# Designing a minibinder against a Pectinatus XRE family regulator

The site on this target, a DNA-binding XRE family transcriptional regulator from Pectinatus, posed a problem of mixed chemistry. Isoleucine, leucine and tyrosine side chains lay among charged ones, so a binder had to cover a greasy surface while leaving nearby charges with either water or a partner.

Target sequence: MNIIEEKRLRLGLTQKQLADKIGVDRTTVGKWELGISIPRIEKLLILAKTLDCSIEDIYSCQKERLHT

Starting binder, 94 residues: QSVEIEEGAFRYEKKTKNRRIVRGAVKDKSGRYYKGRADIRFVNGEWTLDAELSRISKKEFERLAKKAAKGKKLSESQKLFARKLFAYMIAKQQ

Structure prediction before any mutation:
């Protein structure tokens, strides 16, 4: 389970409720939870506060953008 | 303009609940080298970013990368965050 989805569910929020708190469309939250897209830095900071987790932990399940 | 980081060495100077200070040296895919400092604060319900960035030589990058390797090891999520942060900083400078 993606960390964004896990934390959202722990707070009892729907995708739409989270999206409204962050200022994005519900489908954007859906894409984040599927790993299709990564939150931008501006949204990351708000998202980490809303989900009450570290800003680094949001990326714990993201693989598509990490290359060595 | 999109910015891709090819290589990076990072360290946290400060990591508390409401503040991060991240220093790094990076090489982008175009072969340019940078060093920078990001000061990220949570103030009045909002996160803010103050950033400094400058071009450096390859030799200076290698020196900073060696220095970072002697420091505290970063988790994979910390490395990814730092890479995205520095890519963002470089892109905003352009």
């Amino acid at each position: 389970m993606n960390i964004i989805e896990e934390k959202r569910l722990r707070l009892g929020l729907t995708q739409k409720q989270l999206a409204d708190k962050i200022g994005v469309d519900r489908t954007t939250v859906g894409k984040w939870e599927l790993g299709i897209s990564i939150p931008r830095i501006e949204k990351l900071l708000i998202l980490a506060k809303t989900l009450d987790c570290s800003i680094e932990d949001i990326y714990s399940c993201q693989k598509e953008r990490l290359h060595t | 303009q999109s910015v891709e980081i090819e290589e990076g060495a990072f360290r946290y100077e400060k990591k508390t609940k409401n503040r991060r200070i991240v220093r790094g040296a990076v090489k982008d895919k175009s072969g340019r080298y940078y060093k920078g400092r990001a000061d990220i604060r949570f103030v009045n319900g909002e996160w803010t970013l103050d950033a400094e960035l400058s071009r450096i030589s390859k030799k200076e990058f290698e020196r900073l990368a060696k220095k970072a390797a002697k420091g505290k090891k970063l988790s994979e999520s910390q490395k990814l965050f730092a890479r995205k942060l520095f890519a963002y900083m470089i892109a905003k400078q352009q």

At the start, the binder's second helix laid Phe81 against target Ile41, Leu44, Ile55, Glu56 and Tyr59. From the binder's strands, Trp47 met target Leu45 and Ile55, while Tyr12 and Arg20 made polar contacts with target Glu56. All structures and binding effects described here were computed, not measured. In each step, a script introduced one or more mutations into the current lead, the best binder so far.

## Step 1

Relative to the starting design, mutating arginine 20 to phenylalanine, lysine 84 to glutamate and leucine 85 to isoleucine made the predicted interaction weaker. Binder Arg20 had formed a salt bridge with target Glu56, and Lys84 had rested on target Tyr59. The variant could not be placed reliably, so losing that charge pair was only one possible cause.

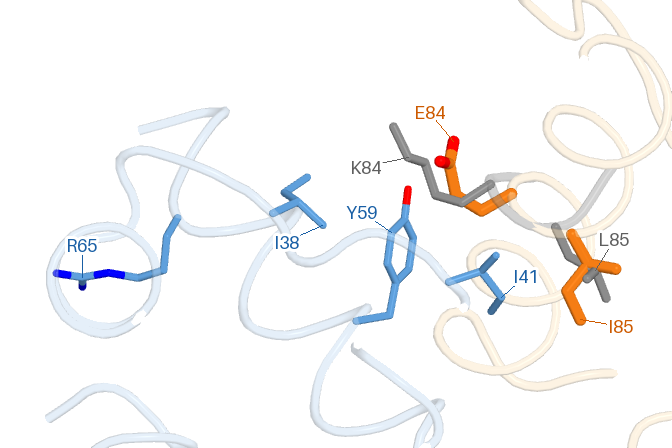
Lysine 84 to glutamate and leucine 85 to isoleucine, with old side chains gray, new ones orange, and target Ile38, Ile41, Tyr59 and Arg65 blue. Throughout, dashed lines are the polar contacts of just the one model drawn; only those that persist from model to model count as bonds in the text.

## Step 2

With tyrosine 88 changed to lysine, the binder was predicted to underperform the current lead. The ring had lain against target Ile41 and Glu42. Lysine could in principle pair with the glutamate, but no dependable arrangement emerged, suggesting that the broad ring was worth more than a charge.

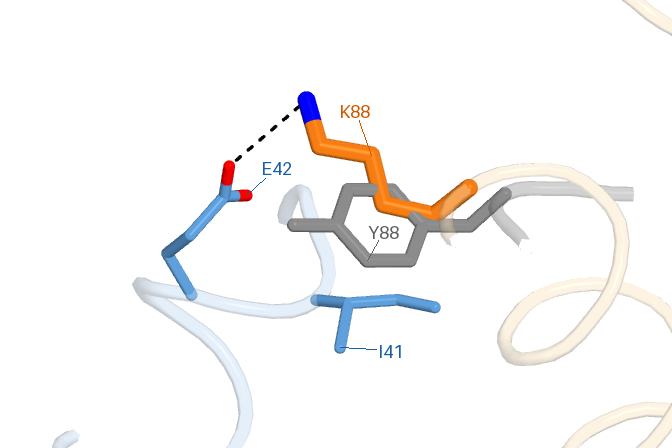
Tyrosine 88 to lysine, beside target Ile41 and Glu42.

## Step 3

Phenylalanine 81 to valine with lysine 84 to arginine was a computed loss for binding. Arginine kept the positive charge, but valine was probably too short to span the target's hydrophobic patch as binder Phe81 had. The new contacts remained uncertain.

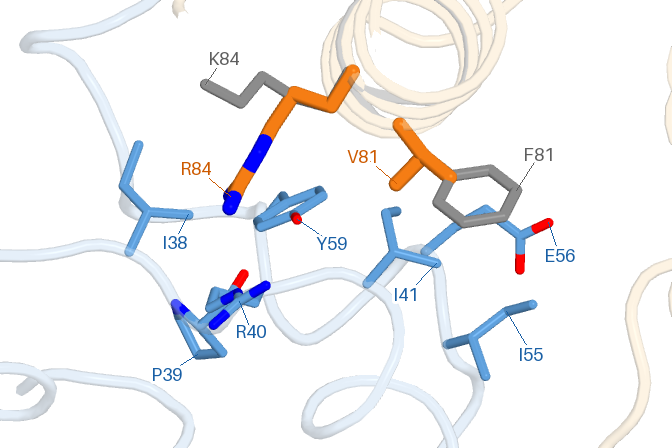
Phenylalanine 81 to valine and lysine 84 to arginine, overlaid on the earlier pose near target Ile41, Ile55 and Tyr59.

## Step 4

Arginine 20 to threonine, phenylalanine 81 to isoleucine and tyrosine 88 to lysine together seemed to hurt modelled binding. They removed two aromatic rings and the salt-bridge partner of target Glu56. Without a trustworthy complex the causes could not be separated, and the starting design remained the current lead.

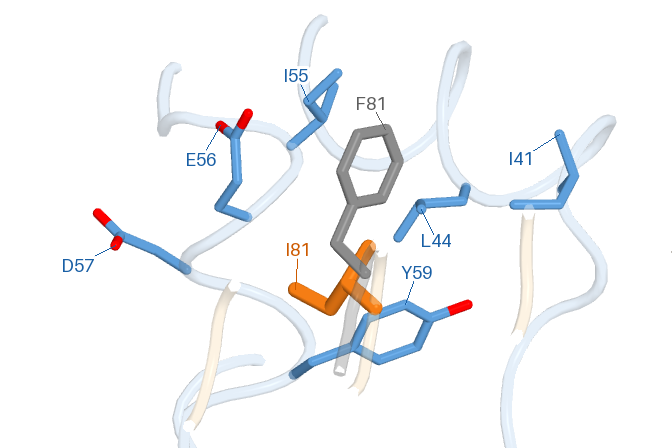
Phenylalanine 81 to isoleucine, overlaid on the earlier pose near target Ile41, Leu44, Ile55 and Tyr59.

## Step 5

Carrying lysine 17 to arginine, threonine 48 to valine and lysine 84 to histidine, the binder was predicted to attach more firmly, and it became the current lead. Where binder Lys84 had touched only target Tyr59, histidine hydrogen-bonded to that residue and also packed against target Arg40 and Ile41. A compact ring with polar nitrogens plausibly suited this mixed surface. The other two positions made no lasting contact, though their mutations may have contributed.

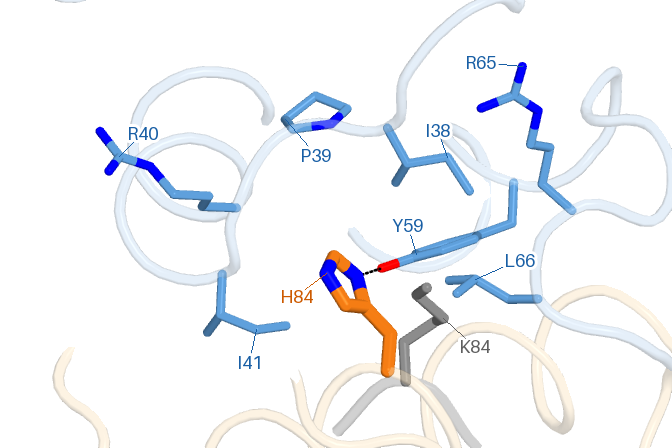
Lysine 84 to histidine, with target Arg40, Ile41 and Tyr59.

## Step 6

Glycine 71 to alanine was expected to raise affinity and was carried forward. This binder loop position had no persistent contact with the target before or after, so the interface did not explain the gain. Alanine restricts the backbone more than glycine and may have steadied the loop.

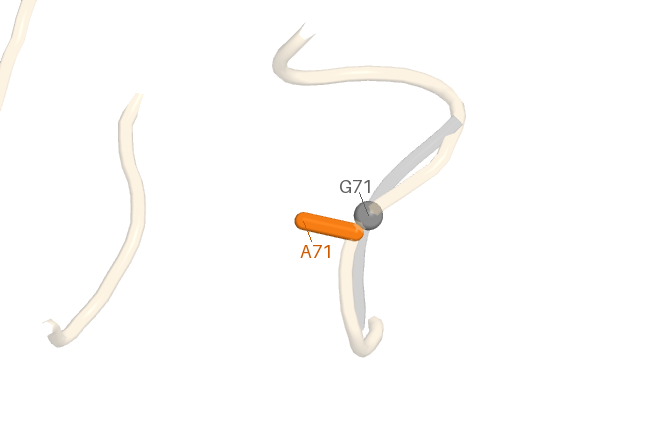
Glycine 71 to alanine, with no target residue near enough to draw.

## Step 7

Relative to the current lead, arginine 20 to asparagine made the predicted interaction far weaker. From the binder's second strand, arginine had hydrogen-bonded to target Ser54 and paired with target Glu56. The variant's placement was unresolved, but a short, neutral amide probably could not replace that reach and charge.

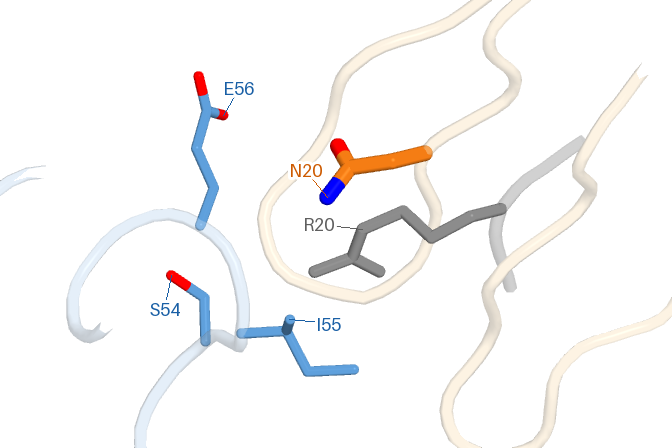
Arginine 20 to asparagine, near target Ser54, Ile55 and Glu56.

## Step 8

With serine 77 to alanine, glutamine 78 to glutamate and lysine 79 to arginine in place, the binder fell far below the current lead in the prediction. Binder residue 77 kept its contact with target Tyr59 but exchanged target Glu56 for Ser60, while binder residue 79 stayed out of the interface. Binder residue 78 still grazed target Glu56, so its new negative charge may have been repelled.

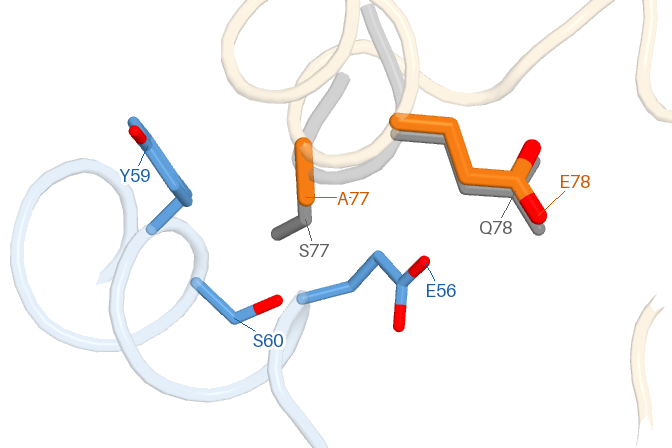
Serine 77 to alanine and glutamine 78 to glutamate, with target Glu56, Tyr59 and Ser60.

## Step 9

Glutamate 46 to aspartate with glutamine 78 to glutamate was a predicted loss for binding. Binder residue 46 gave up a marginal contact with target Lys49, and binder Glu78 again brushed target Glu56. The second helix gained contacts with target Ser60, but target Tyr59 lost its packing with binder Ser77 and Phe81 and its hydrogen bond to binder His84. That trade appeared unfavorable.

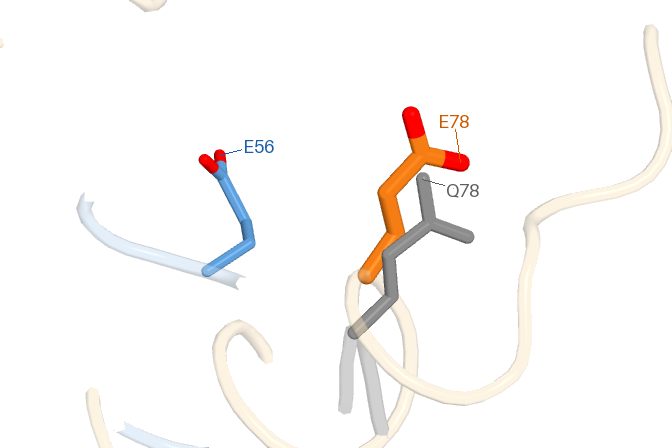
Glutamine 78 to glutamate, beside target Glu56.

## Step 10

Arginine 11 to glutamate, lysine 14 to leucine and serine 77 to alanine seemed to help computed binding, and all three were kept. Binder Ala77 packed against target Glu56 and Tyr59 as serine had, suggesting that the hydroxyl was dispensable. On the binder's first strand, Leu14 just reached target Glu56 and Glu11 made no stable contact. Binder Phe81 picked up target Ile41, while it and binder Arg20 stopped packing against target Glu56. No single mutation could be credited.

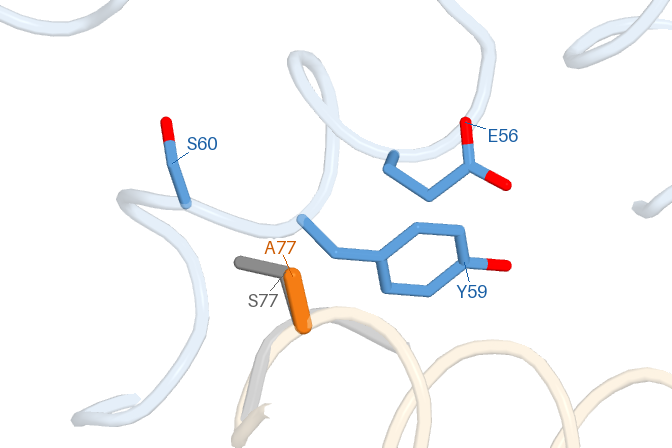
Serine 77 to alanine, near target Glu56, Tyr59 and Ser60.

## Step 11

Carrying alanine 77 to tyrosine, leucine 80 to isoleucine and phenylalanine 81 to leucine, the binder was predicted to attach much less firmly. All three original helix residues had touched target Tyr59. No clear binding mode emerged, perhaps because adding bulk at one turn and removing a ring at the next spoiled the fit.

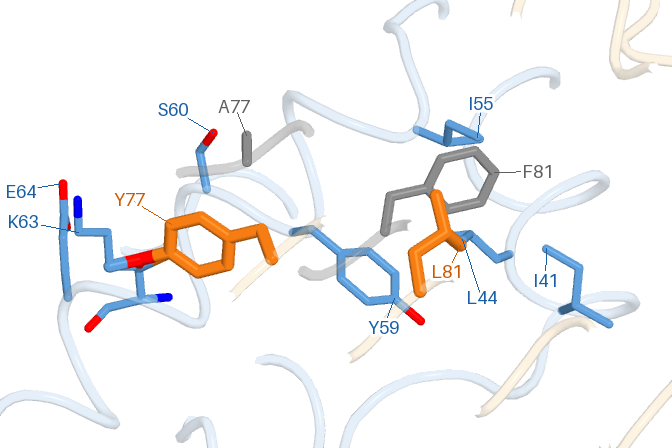
Phenylalanine 81 to leucine and alanine 77 to tyrosine, with target Ile41, Ile55, Tyr59 and Ser60.

## Step 12

Glutamate 4 to tyrosine, phenylalanine 81 to valine and lysine 92 to tyrosine were expected to lower affinity sharply. Neither new tyrosine engaged the target. Binder Val81 touched target Glu56 and Tyr59 but missed target Ile41, Leu44 and Ile55, and binder His84 lost its hydrogen bond. New hydrophobic contacts from binder Ile40 and Leu85 apparently did not compensate.

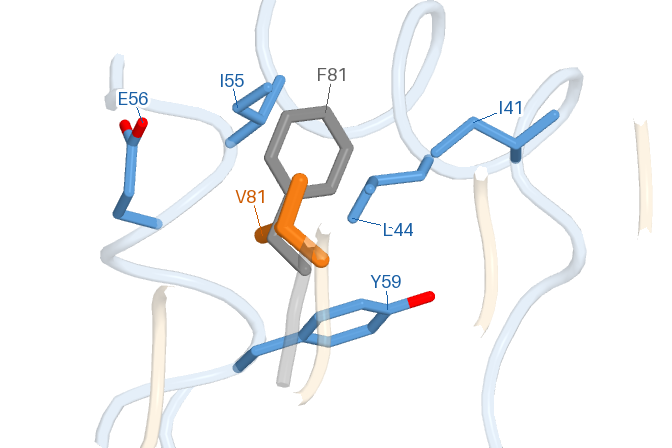
Phenylalanine 81 to valine, with target Ile41, Leu44, Ile55, Glu56 and Tyr59.

## Step 13

Against the current lead, tyrosine 12 to arginine, tryptophan 47 to valine and phenylalanine 81 to methionine made the modelled interaction far weaker. Binder Tyr12 had hydrogen-bonded to target Glu56, and binder Trp47 had covered target Leu45, Lys49 and Ile55. The new geometry was uncertain, but removing three aromatic side chains probably cost much of the buried surface.

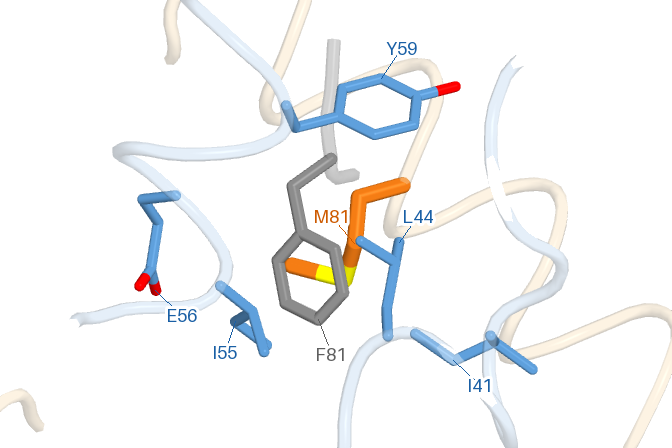
Phenylalanine 81 to methionine, near target Ile41, Leu44, Ile55 and Tyr59.

## Step 14

With arginine 20 to lysine, glutamate 46 to threonine and alanine 77 to leucine, the binder was predicted to trail the current lead by a wide margin. Its position on the target was unsettled. Lysine may have paired less well than arginine with target Glu56, threonine could not complement target Lys49's charge, and leucine may have crowded target Tyr59.

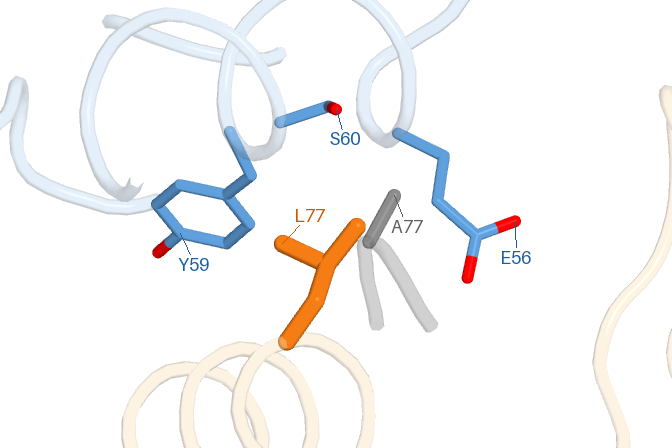
Alanine 77 to leucine, beside target Glu56, Tyr59 and Ser60.

## Step 15

Phenylalanine 42 to methionine with leucine 80 to methionine was a predicted gain for binding, and the variant became the current lead. Binder Met80 lay against target Tyr59 as leucine had, while binder Met42 only skimmed target Lys49, where the ring had packed. Binder Trp47 lost target Lys49, and binder Phe81 lost target Leu44. Flexible methionines may have eased the fit, but the contacts did not explain the improvement.

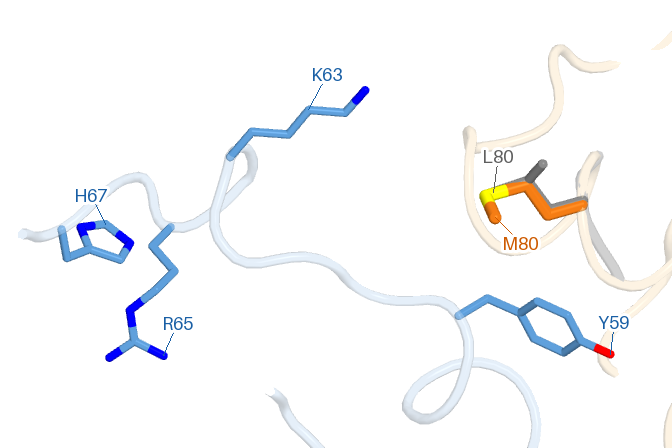
Leucine 80 to methionine, with target Tyr59, Lys63, Arg65 and His67.

## Step 16

Arginine 20 to tyrosine with histidine 84 to tyrosine seemed to hurt predicted binding badly. Binder Tyr20 still touched target Ile55 but could form no salt bridge, although binder Lys15 now paired with target Glu56. Binder Tyr84 packed against target Ile41, Leu44 and Tyr59, without histidine's hydrogen bond or its contacts with target Ile38 and Arg40. Ring packing appeared a poor substitute for those polar interactions.

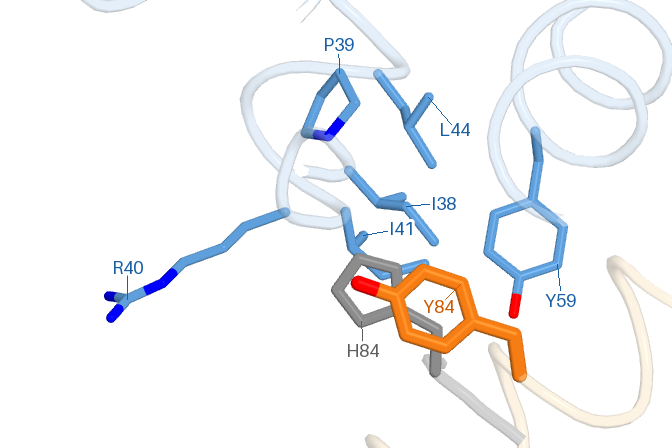
Histidine 84 to tyrosine, near target Arg40, Ile41, Leu44 and Tyr59.

## Step 17

Carrying leucine 14 to alanine and phenylalanine 81 to glutamine, the binder was computed to hold on far less firmly. Binder Leu14 had been peripheral, whereas Phe81 had contacted target Ile41, Ile55 and Tyr59. A polar amide facing that greasy patch was the likelier problem, though no reliable structure confirmed it.

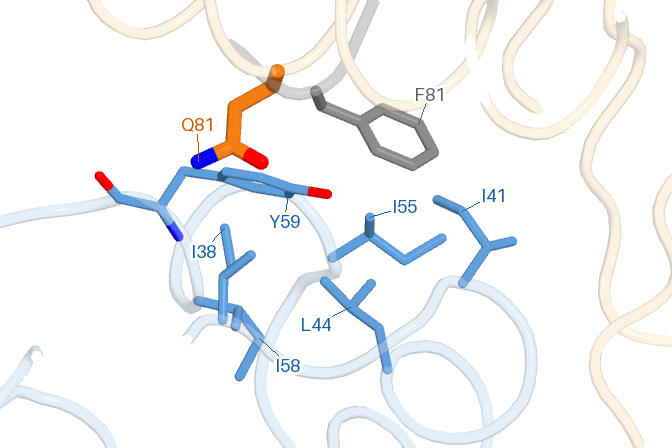
Phenylalanine 81 to glutamine, overlaid on the earlier pose near target Ile41, Ile55 and Tyr59.

## Step 18

Arginine 20 to glycine, methionine 42 to glutamate and tyrosine 88 to glutamine were expected to lower affinity greatly. The variant could not be positioned with any certainty. It lacked both the arginine for target Glu56 and the tyrosine that had covered target Ile41 and hydrogen-bonded to target Glu42. Any attraction between the new glutamate and target Lys49 was apparently insufficient.

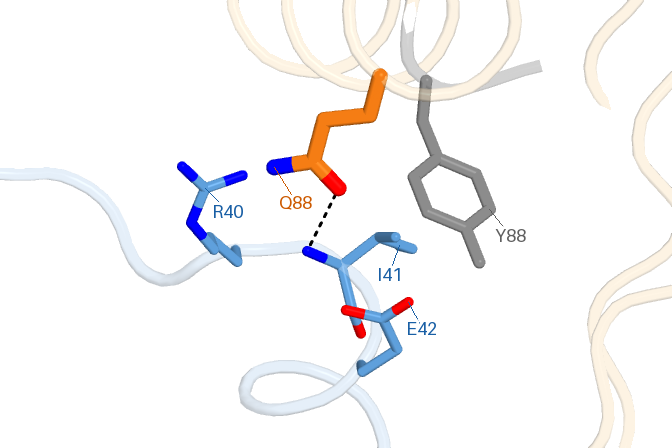
Tyrosine 88 to glutamine, with target Arg40, Ile41 and Glu42.

## The final design

The best design came from step 15 and ranked far above the start in predicted binding, with a confidently modelled interface. It combined the mutations of steps 5, 6, 10 and 15.

Final sequence: QSVEIEEGAFEYELKTRNRRIVRGAVKDKSGRYYKGRADIRMVNGEWVLDAELSRISKKEFERLAKKAAKAKKLSEAQKMFARHLFAYMIAKQQ

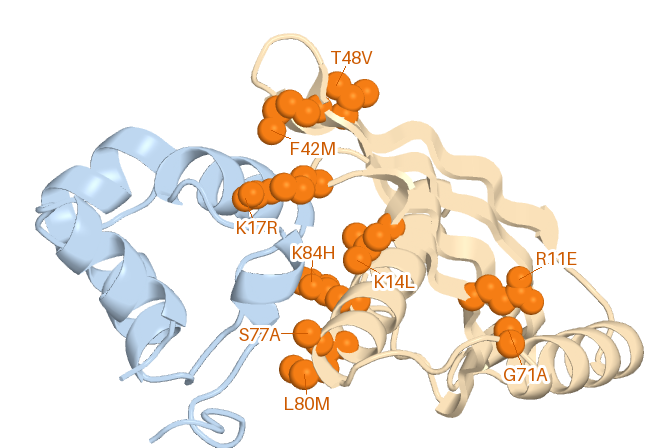
The final complex, with the target pale blue, the binder pale orange and side chains that differ from the start as orange spheres.

## What this target wanted

The predictions favored a hydrophobic center with well-placed polar partners around it. Binder Phe81 covered target Ile41, Ile55 and Tyr59, and binder Trp47 covered target Leu45 and Ile55. Target Glu56 took a salt bridge from binder Arg20 and a hydrogen bond from binder Tyr12. Binder His84 and Tyr88 combined ring packing with hydrogen bonds, to target Tyr59 and Glu42 respectively. On the binder's second helix, small Ala77 and flexible Met80 completed the packing around target Tyr59.

The predictions disfavored replacing binder Arg20 or Tyr88, each supported by a single mutation. Every variant without binder Phe81 also fared worse, as did those with bulk at binder position 77 or glutamate at 78, although these mutations always came with others.